Side-chain replacements in an antibody Fv against a Gfo/Idh/MocA family oxidoreductase

The binder covered a largely helical face of a bacterial Gfo/Idh/MocA family oxidoreductase, together with adjoining loops, a surface that mixed charged and hydrophobic side chains. Every structure and binding outcome described here came from computation rather than experiment.

Target sequence: MKKLRIGLVGAGRMGAFHAETIEKRLSGAELYAVADPVSGAAEKLIHTLGSSAKAYDNPLDMFKDSGVDGVVIASPARTHAENIIRAAQNGKAVFCEKPMAVTIEEADRVIQTVNEYNVPLQVGFNLL

Starting Fv: VH: EVQLQQSGPELVKPGASVKMSCKASGYTLALYETHWVKQKPGQGLEWIGYIFLLDDEIKYNEKFKGKATLTSDKSSSTAYMELSSLASEDSAVYYCARALAYGYFDYWGQGTLVTVSA VL: NIMMTQSPSSLAVSAGEKVTMSCKSSQSVFDSDYMIDFLAWYQQKPGQSPKLLIYWASDRASGVPDRFTGSGSGTDFTLTISSVQAEDLAVYYCHQYYDGYTFGGGTKLEIK

A model of the two together, with the target as the first chain:
């Protein structure tokens, strides 16, 4: 049975928790890629975890990677709506930490995009 | 499962130093902040500092700078705290704790009792 | 430095009663980057280490009974125990982790 290949947005403290959860605790999933705009942050997380995941600086490049089945968004809340929208436009299932968006306008755009591209969206605080 | 196993109680004389350990199991130590907390008998909790290997970061409560020294050994999954120049006010239980997501402590060690007596 | 003030310092109630306890911070502990209050509650039973009850002001940690509810935002937070049980005998500490790491003085709960 094939594991779901997960791209993680955010290599900070919250991202590290999600990365370890995906790689070592979730059956049926593996950490395929990590994206963080801070130079070297994704690589450092991947190396420390001992993972074979790919590193990206720009999440948009990760969303275009056909090897990614779904994404986990663990970046600051103000980035959530744009990351959900861009992941959905590339056909990726999305798990995003609360909140989905920081304004009603952004929330409407997220819902419209998710419906248009017919991708799953889950909003929450953790994967367990 | 996640566990933090601390070293045993210490009985020491004023002016001495003590180094205690906190062995982590069930997770990758370097990915999380390891915090240390002091509790004097019958009193509340006081934060000492943390060590975070992923970012090579150590942070101290100003009150404990010069008193506490935090180190960590990734290969043995063990964090350490050394307390120097011990005095009676250093008599306490000392906890290590794992922090998630900017600092709430989801797992605590069982504590190390330090008793400083003349 | 963010100071944390808990009240009352102690209380005694009968099993089955509702208990509320207060935690107030000297500054807001709301983080606008994550849209979360960086406040936790811990339970410390006699002779034991602290145990996480609530994180992010209102989220229950795994295995914590539904009778424990965290609420509040910004500077004013409340822990509620809807129907106190004998095993709830403990000191309850709030903890801010927004700027530095500061604990409240604790609320001691006794069961009659």

Binder residues are marked HC (heavy chain) or LC (light chain), and unmarked residues belong to the target. Numbering runs sequentially along each chain, not by an antibody scheme. Each trial was built on and compared with the incumbent, the best design up to that point.

Trial 1. HC L54H + LC Y34L changed two contact loops. HC Leu54, in CDR-H2, had rested against Lys44 and Thr48, and LC Tyr34, in CDR-L1, against Pro76. The predicted consequence was much worse binding. The complex could not be modelled reliably, so there were no new contacts to interpret. A more polar histidine or the loss of an aromatic ring could have been responsible.

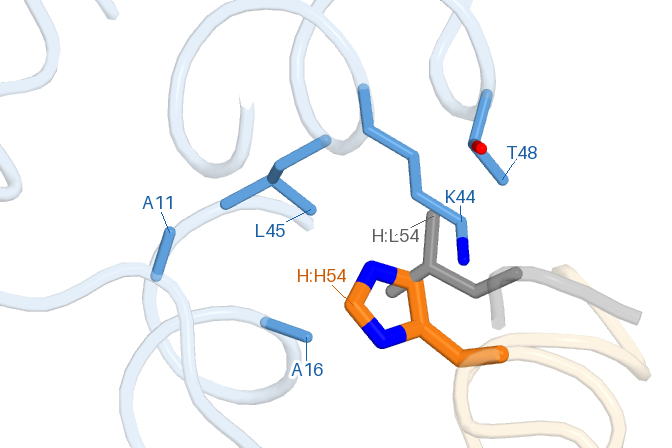
HC L54H near target Lys44, Leu45 and Thr48, with the old side chain gray, the new one orange and target residues blue. Here and below, any dashes link polar atoms that lie close in one sampled model; the text goes by what most predictions agree on, which may be fewer bonds.

Trial 2. HC F52V + LC Y34W shrank one aromatic residue and enlarged another. HC Phe52, in CDR-H2, had lain against Arg13, and LC Tyr34 against Pro76. Introduced into the binder, the pair gave a severely compromised predicted affinity. Again no dependable binding mode emerged. Valine may have been too short to cover the arginine, or tryptophan too bulky for its place.

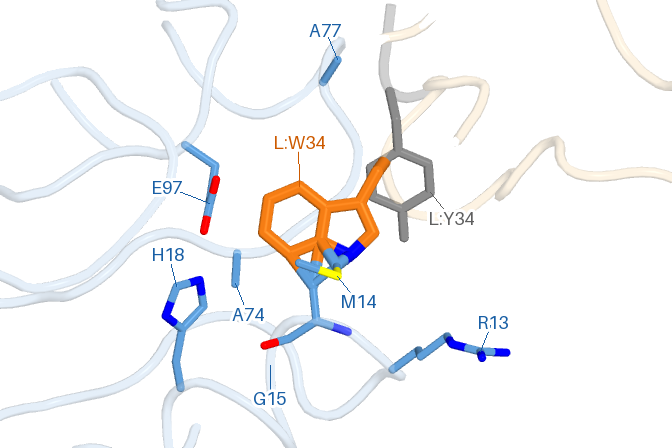
LC Y34W with target Arg13, Met14, His18, Ala77 and Glu97.

Trial 3. HC E57D + LC M35E shortened one acid and added another. HC Glu57, in CDR-H2, had formed a salt bridge with Arg13, while LC Met35, in CDR-L1, had touched Ala77 and Pro99. For modelled binding to the target, the combination was very harmful. The binder's placement was too uncertain to read. Putting a charge against nonpolar residues could have been costly, as could shortening the reach to Arg13.

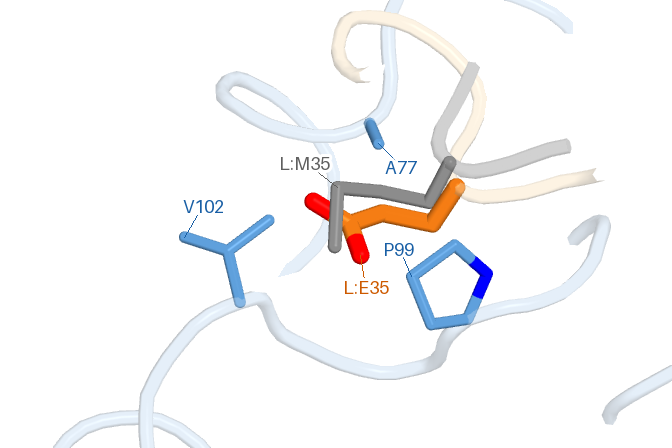
LC M35E with target Ala77, Pro99 and Val102.

Trial 4. In HC L31V + HC A101P, the CDR-H1 leucine had contacted Ala16, Glu20, Thr48 and Leu49, and the CDR-H3 alanine only Met14. In this model, the replacements appeared to leave the binder better at binding the target. HC Val31 kept all those contacts except Ala16, and HC Pro101 reached Phe17 as well as Met14. HC Thr28 lost a hydrogen bond to Lys24 but settled against Glu20 and Leu49, and HC Leu54 gained Leu45. The smaller valine may have allowed closer seating, and proline may have stiffened its loop while adding nonpolar surface. Both were carried forward.

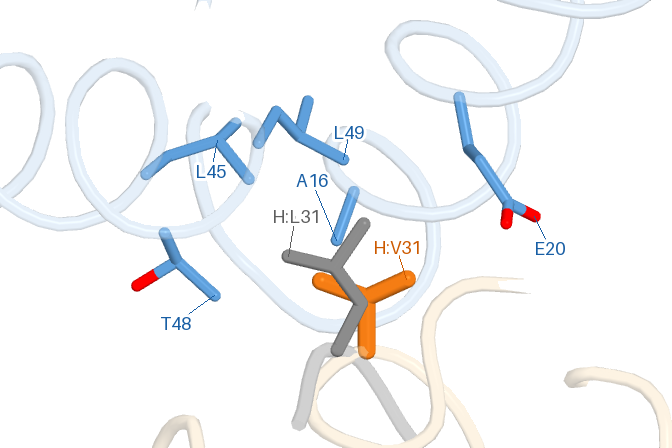
HC L31V with target Ala16, Glu20, Thr48 and Leu49.

Trial 5. HC Y102L + LC D33V put aliphatic side chains into CDR-H3 and CDR-L1. In the incumbent, HC Tyr102 touched Met14 and LC Asp33 had no stable partner. In comparison to that design, the variant showed essentially no change in predicted affinity. HC Leu102 contacted Phe125 instead, and LC Val33 met Pro99. These nonpolar contacts may simply have offset what was lost, and the incumbent stayed.

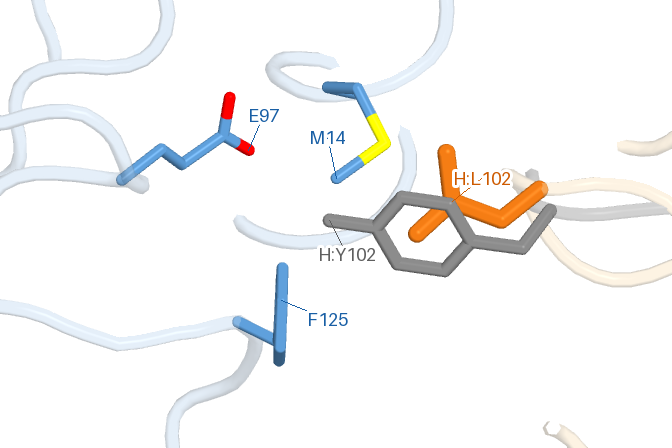
HC Y102L with target Met14, Glu97 and Phe125.

Trial 6. HC Y32M + HC Y50R replaced two tyrosines. HC Tyr32, in CDR-H1, had packed against Phe17 and Glu20 and hydrogen-bonded to the latter, while HC Tyr50, in CDR-H2, had only grazed Arg13. The computed consequence was that binding worsened. HC Met32 retained Phe17 but not Glu20, and HC Arg50 brought a positive charge close to Arg13. The missing hydroxyl and the repulsion were both plausible causes, and a new hydrogen bond from HC Lys74 to the Thr48 backbone did not compensate.

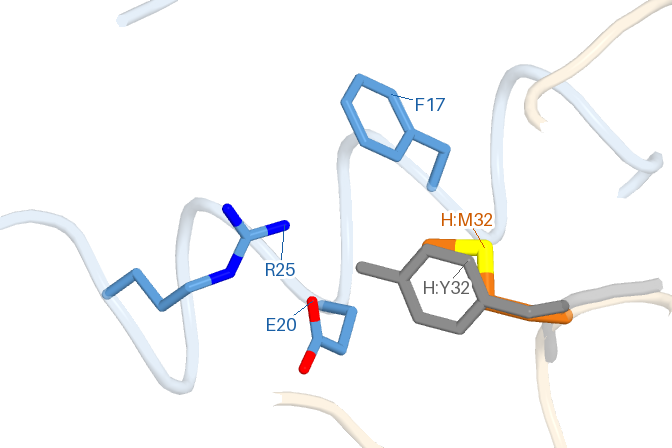
HC Y32M with target Phe17, Glu20 and Arg25.

Trial 7. HC F52Y + LC I36E added a hydroxyl to the ring lying against Arg13, and a charge at a CDR-L1 position that had no consistent target contact. Introduced into the binder, they gave an improved predicted affinity. HC Tyr52 stayed against Arg13, and LC Glu36 formed a salt bridge with Lys98. HC Tyr102 also gained a hydrogen bond to Glu97 and contact with Phe125. The new charge pair may have anchored this side of the interface, although neither replacement was tested alone. Both entered the incumbent.

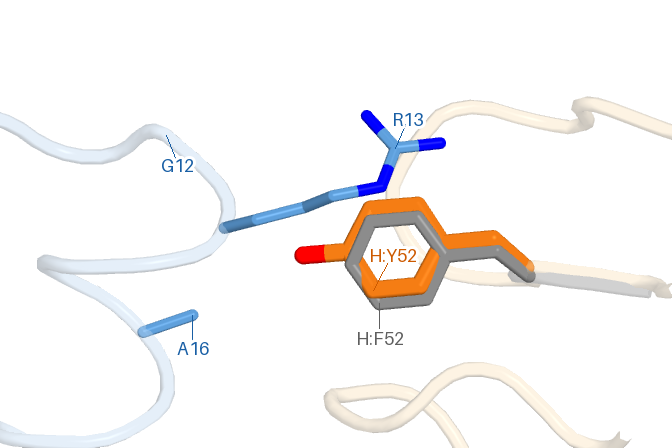
HC F52Y with target Gly12, Arg13 and Ala16.

Trial 8. HC E57D + HC Y104W shortened an acid bridged to Arg13 and enlarged a CDR-H3 residue with no lasting target contact. For modelled binding, the pair was beneficial. HC Asp57 kept the salt bridge and also packed against Arg13, HC Tyr50 gained a hydrogen bond to that arginine, and HC Tyr102 packed against Glu97. The shorter acid may have tightened the cluster around Arg13, while any effect of HC Trp104, still without a steady contact, was presumably indirect. Both were kept. In hindsight, LC M35E became the likelier culprit in trial 3, though the background differed.

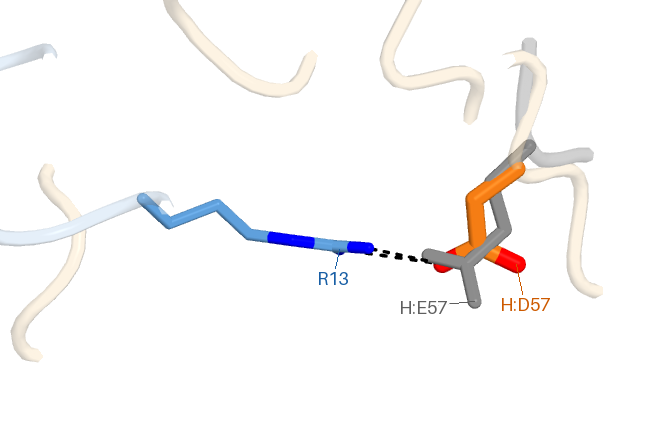
HC E57D with target Arg13.

Trial 9. HC G26P + HC Y102R altered CDR-H1 and CDR-H3. HC Gly26 had only brushed Arg25. HC Tyr102 by now contacted Met14, Phe17, Glu97 and Phe125, with hydrogen bonds to Glu97 and the Phe125 backbone. In this model, the binder appeared far worse at binding the target. HC Arg102 scarcely reached Met14 and formed no salt bridge with Glu97, and HC Pro26 had no regular partner. Arginine probably suited this largely hydrophobic site poorly, and proline may also have strained CDR-H1, where HC Val31 lost Leu49.

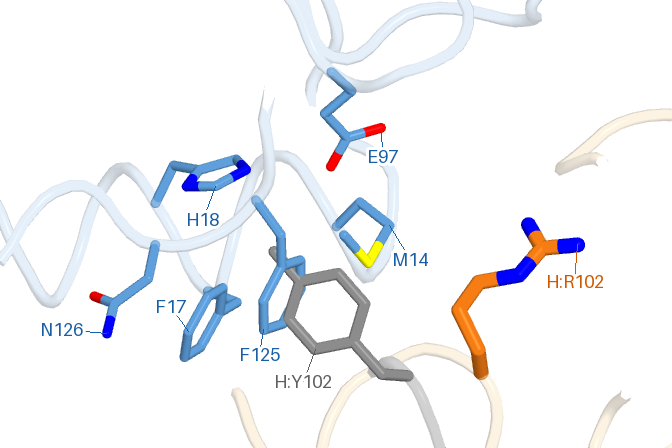
HC Y102R with target Met14, Phe17, Glu97 and Phe125.

Trial 10. HC Y52M + HC Y102W replaced the ring against Arg13 and the tyrosine that linked Met14, Phe17, Glu97 and Phe125. In comparison to the incumbent, the variant showed a large loss of predicted affinity. HC Met52 still touched Arg13. HC Trp102 kept the three hydrophobic partners but lost Glu97 and both hydrogen bonds. Nonpolar contact alone seemed insufficient, though the missing HC ring at 52 may have contributed. Leucine had been tolerated at HC 102 in trial 5, but before those hydrogen bonds had appeared.

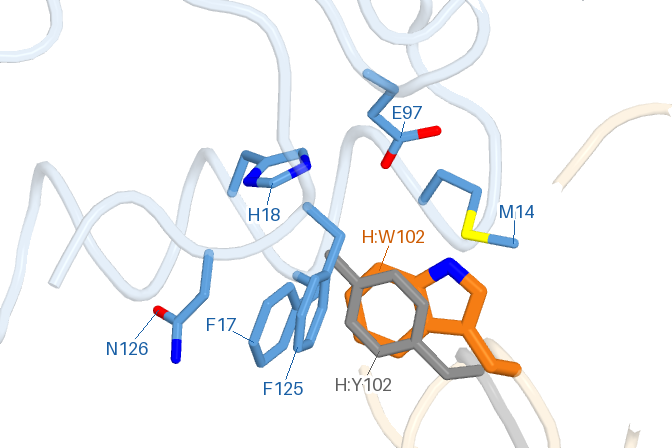
HC Y102W with target Met14, Phe17, Glu97 and Phe125.

Trial 11. HC L100I + LC Y34F made two conservative changes. HC Leu100, in CDR-H3, had rested on Phe17, and LC Tyr34 now lay against Lys98. The predicted consequence was weaker binding. HC Ile100 kept Phe17 and added Phe125, while LC Phe34 made only marginal contact with Lys98. HC Tyr102 shifted toward Arg13, losing its packing on Glu97 and Phe125 and its hydrogen bond to Glu97. Either the branched isoleucine or the missing hydroxyl could have unsettled that tyrosine.

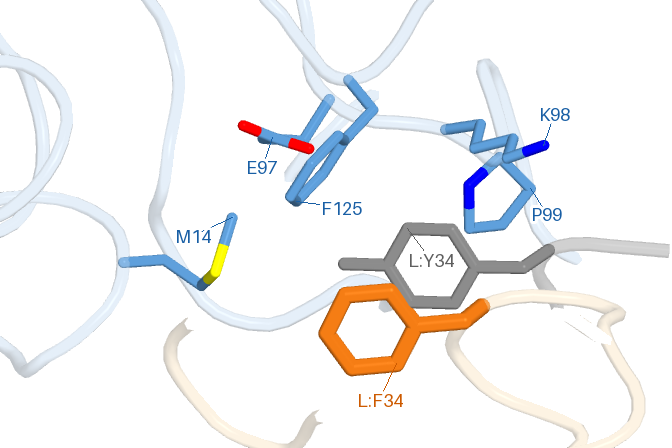
LC Y34F with target Glu97, Lys98, Pro99 and Phe125.

Trial 12. In HC L54Y + LC Y34E, the leucine had packed against Lys44, Leu45 and Thr48, with a backbone hydrogen bond to Lys44, and the tyrosine had touched Lys98. Introduced into the binder, the pair gave a compromised predicted affinity. HC Tyr54 kept the old contacts and added Ala16 and a hydrogen bond to the Ala11 backbone. LC Glu34 touched Lys98 and made a backbone hydrogen bond to it. However, HC Tyr50 lost its hydrogen bond to Arg13, HC Asp57 its packing there, and HC Val31 its contact with Leu49. The larger ring may have gained local contacts by displacing its neighbours.

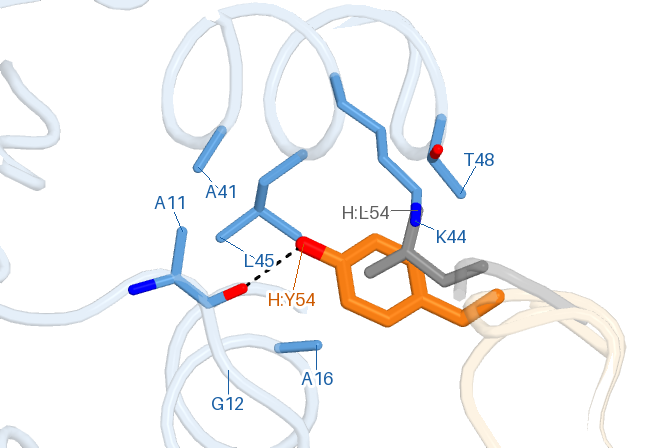
HC L54Y with target Ala11, Ala16, Lys44, Leu45 and Thr48.

Trial 13. HC Y52W + LC D33Y enlarged residues that had touched Arg13 and Pro99, respectively. For modelled binding, this was harmful. HC Trp52 contacted Gly12 as well as Arg13, and LC Tyr33 remained on Pro99. HC Asp55 gained a salt bridge with Lys44, but HC Val31 lost Glu20 and Leu49, and HC Leu54 lost its backbone hydrogen bond. The added bulk may have nudged the heavy chain out of position.

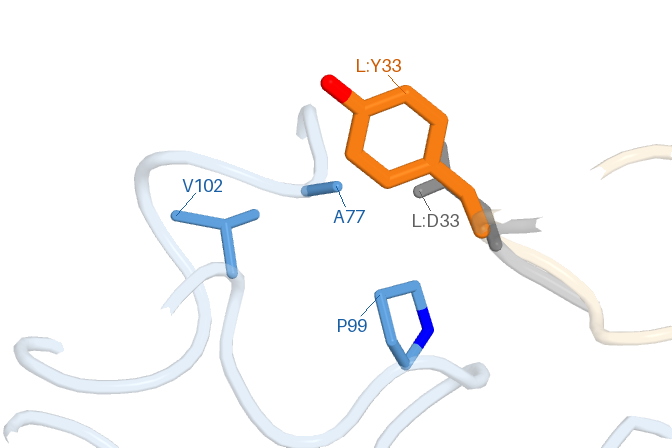
LC D33Y with target Ala77, Pro99 and Val102.

Trial 14. HC Y50K + HC Y52D put charges in place of two tyrosines, the first hydrogen-bonded to Arg13 and the second packed against it. In this model, the binder appeared much worse at binding the target. HC Lys50 found no stable partner, and HC Asp52 hardly touched Arg13 despite its opposite charge. HC Thr28 and HC Val31 both lost Leu49. With three acids already around it, Arg13 probably gained more from the tyrosines than from further charges.

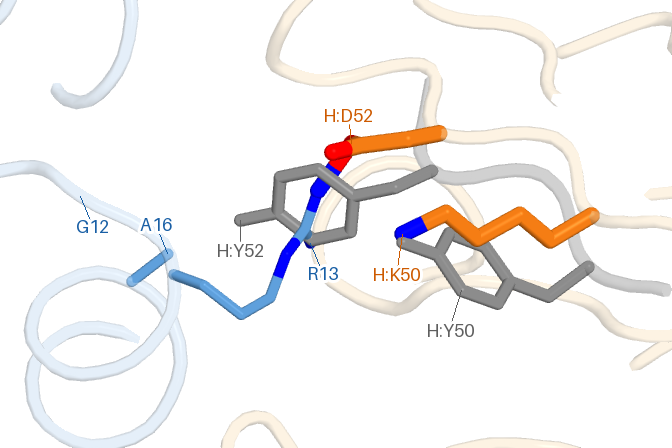
HC Y52D + HC Y50K with target Gly12, Arg13 and Ala16.

Trial 15. HC L54W + HC P101A enlarged the leucine against Lys44, Leu45 and Thr48 and reverted the proline that touched Arg13, Met14 and Phe17. In comparison to the incumbent, the variant showed a steep loss of predicted affinity. HC Trp54 added Ala16, but HC Ala101 held only Met14. HC Thr28 and HC Val31 lost Leu49, and HC Tyr32 no longer packed against Glu20. Crowding by tryptophan and the loss of the proline's packing may both have counted.

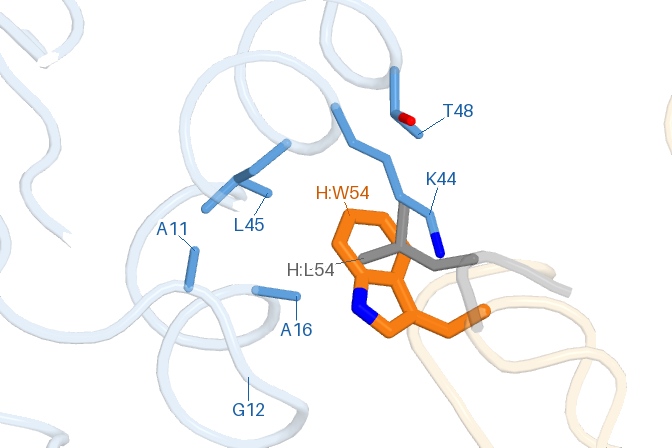
HC L54W with target Ala16, Lys44, Leu45 and Thr48.

The best design was the incumbent from trial 8, carrying HC L31V + F52Y + E57D + A101P + Y104W and LC I36E. It had a confidently modelled interface and was predicted to bind far better than the starting Fv.

Final Fv: VH: EVQLQQSGPELVKPGASVKMSCKASGYTLAVYETHWVKQKPGQGLEWIGYIYLLDDDIKYNEKFKGKATLTSDKSSSTAYMELSSLASEDSAVYYCARALPYGWFDYWGQGTLVTVSA VL: NIMMTQSPSSLAVSAGEKVTMSCKSSQSVFDSDYMEDFLAWYQQKPGQSPKLLIYWASDRASGVPDRFTGSGSGTDFTLTISSVQAEDLAVYYCHQYYDGYTFGGGTKLEIK

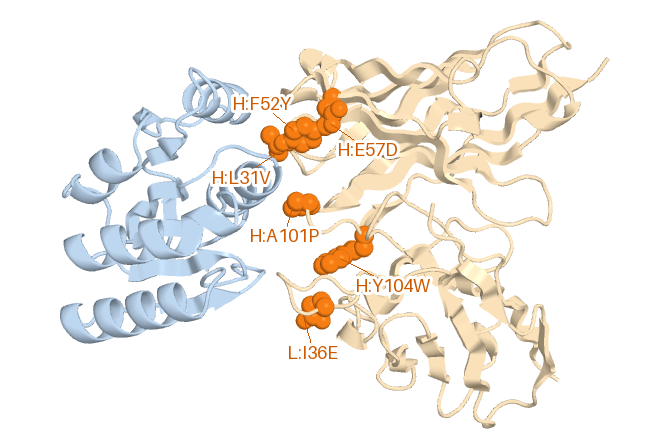
The whole final complex, with the target pale blue, the binder pale orange and side chains that differ from the start as orange spheres.

The predictions favored a binder that surrounded Arg13 with acids (HC Glu33, Asp55 and Asp57) and tyrosines (HC Tyr50 and Tyr52). Met14, Phe17 and Phe125 were best covered by the nonpolar surfaces of HC Leu100, HC Pro101, HC Tyr102 and LC Trp56, with HC Tyr102 also hydrogen-bonding to Glu97. Glu20 was suited by the hydroxyl-bearing HC Thr28 and HC Tyr32, and Lys98 by an acid at LC 36 alongside LC Tyr34. The helix bearing Leu45, Thr48 and Leu49 was best met by modest aliphatic side chains, HC Val31 and HC Leu54.

Because replacements came in pairs, the cautions remained inferences. The predictions disfavored positive charge at HC 50, rings at HC 54, a nonaromatic residue or tryptophan at HC 52, an acid at LC 35, and replacing LC Tyr34 or a hydrogen-bonded HC Tyr102. Extra local contacts did not pay when the established contacts with Arg13, Glu97 or Leu49 were weakened.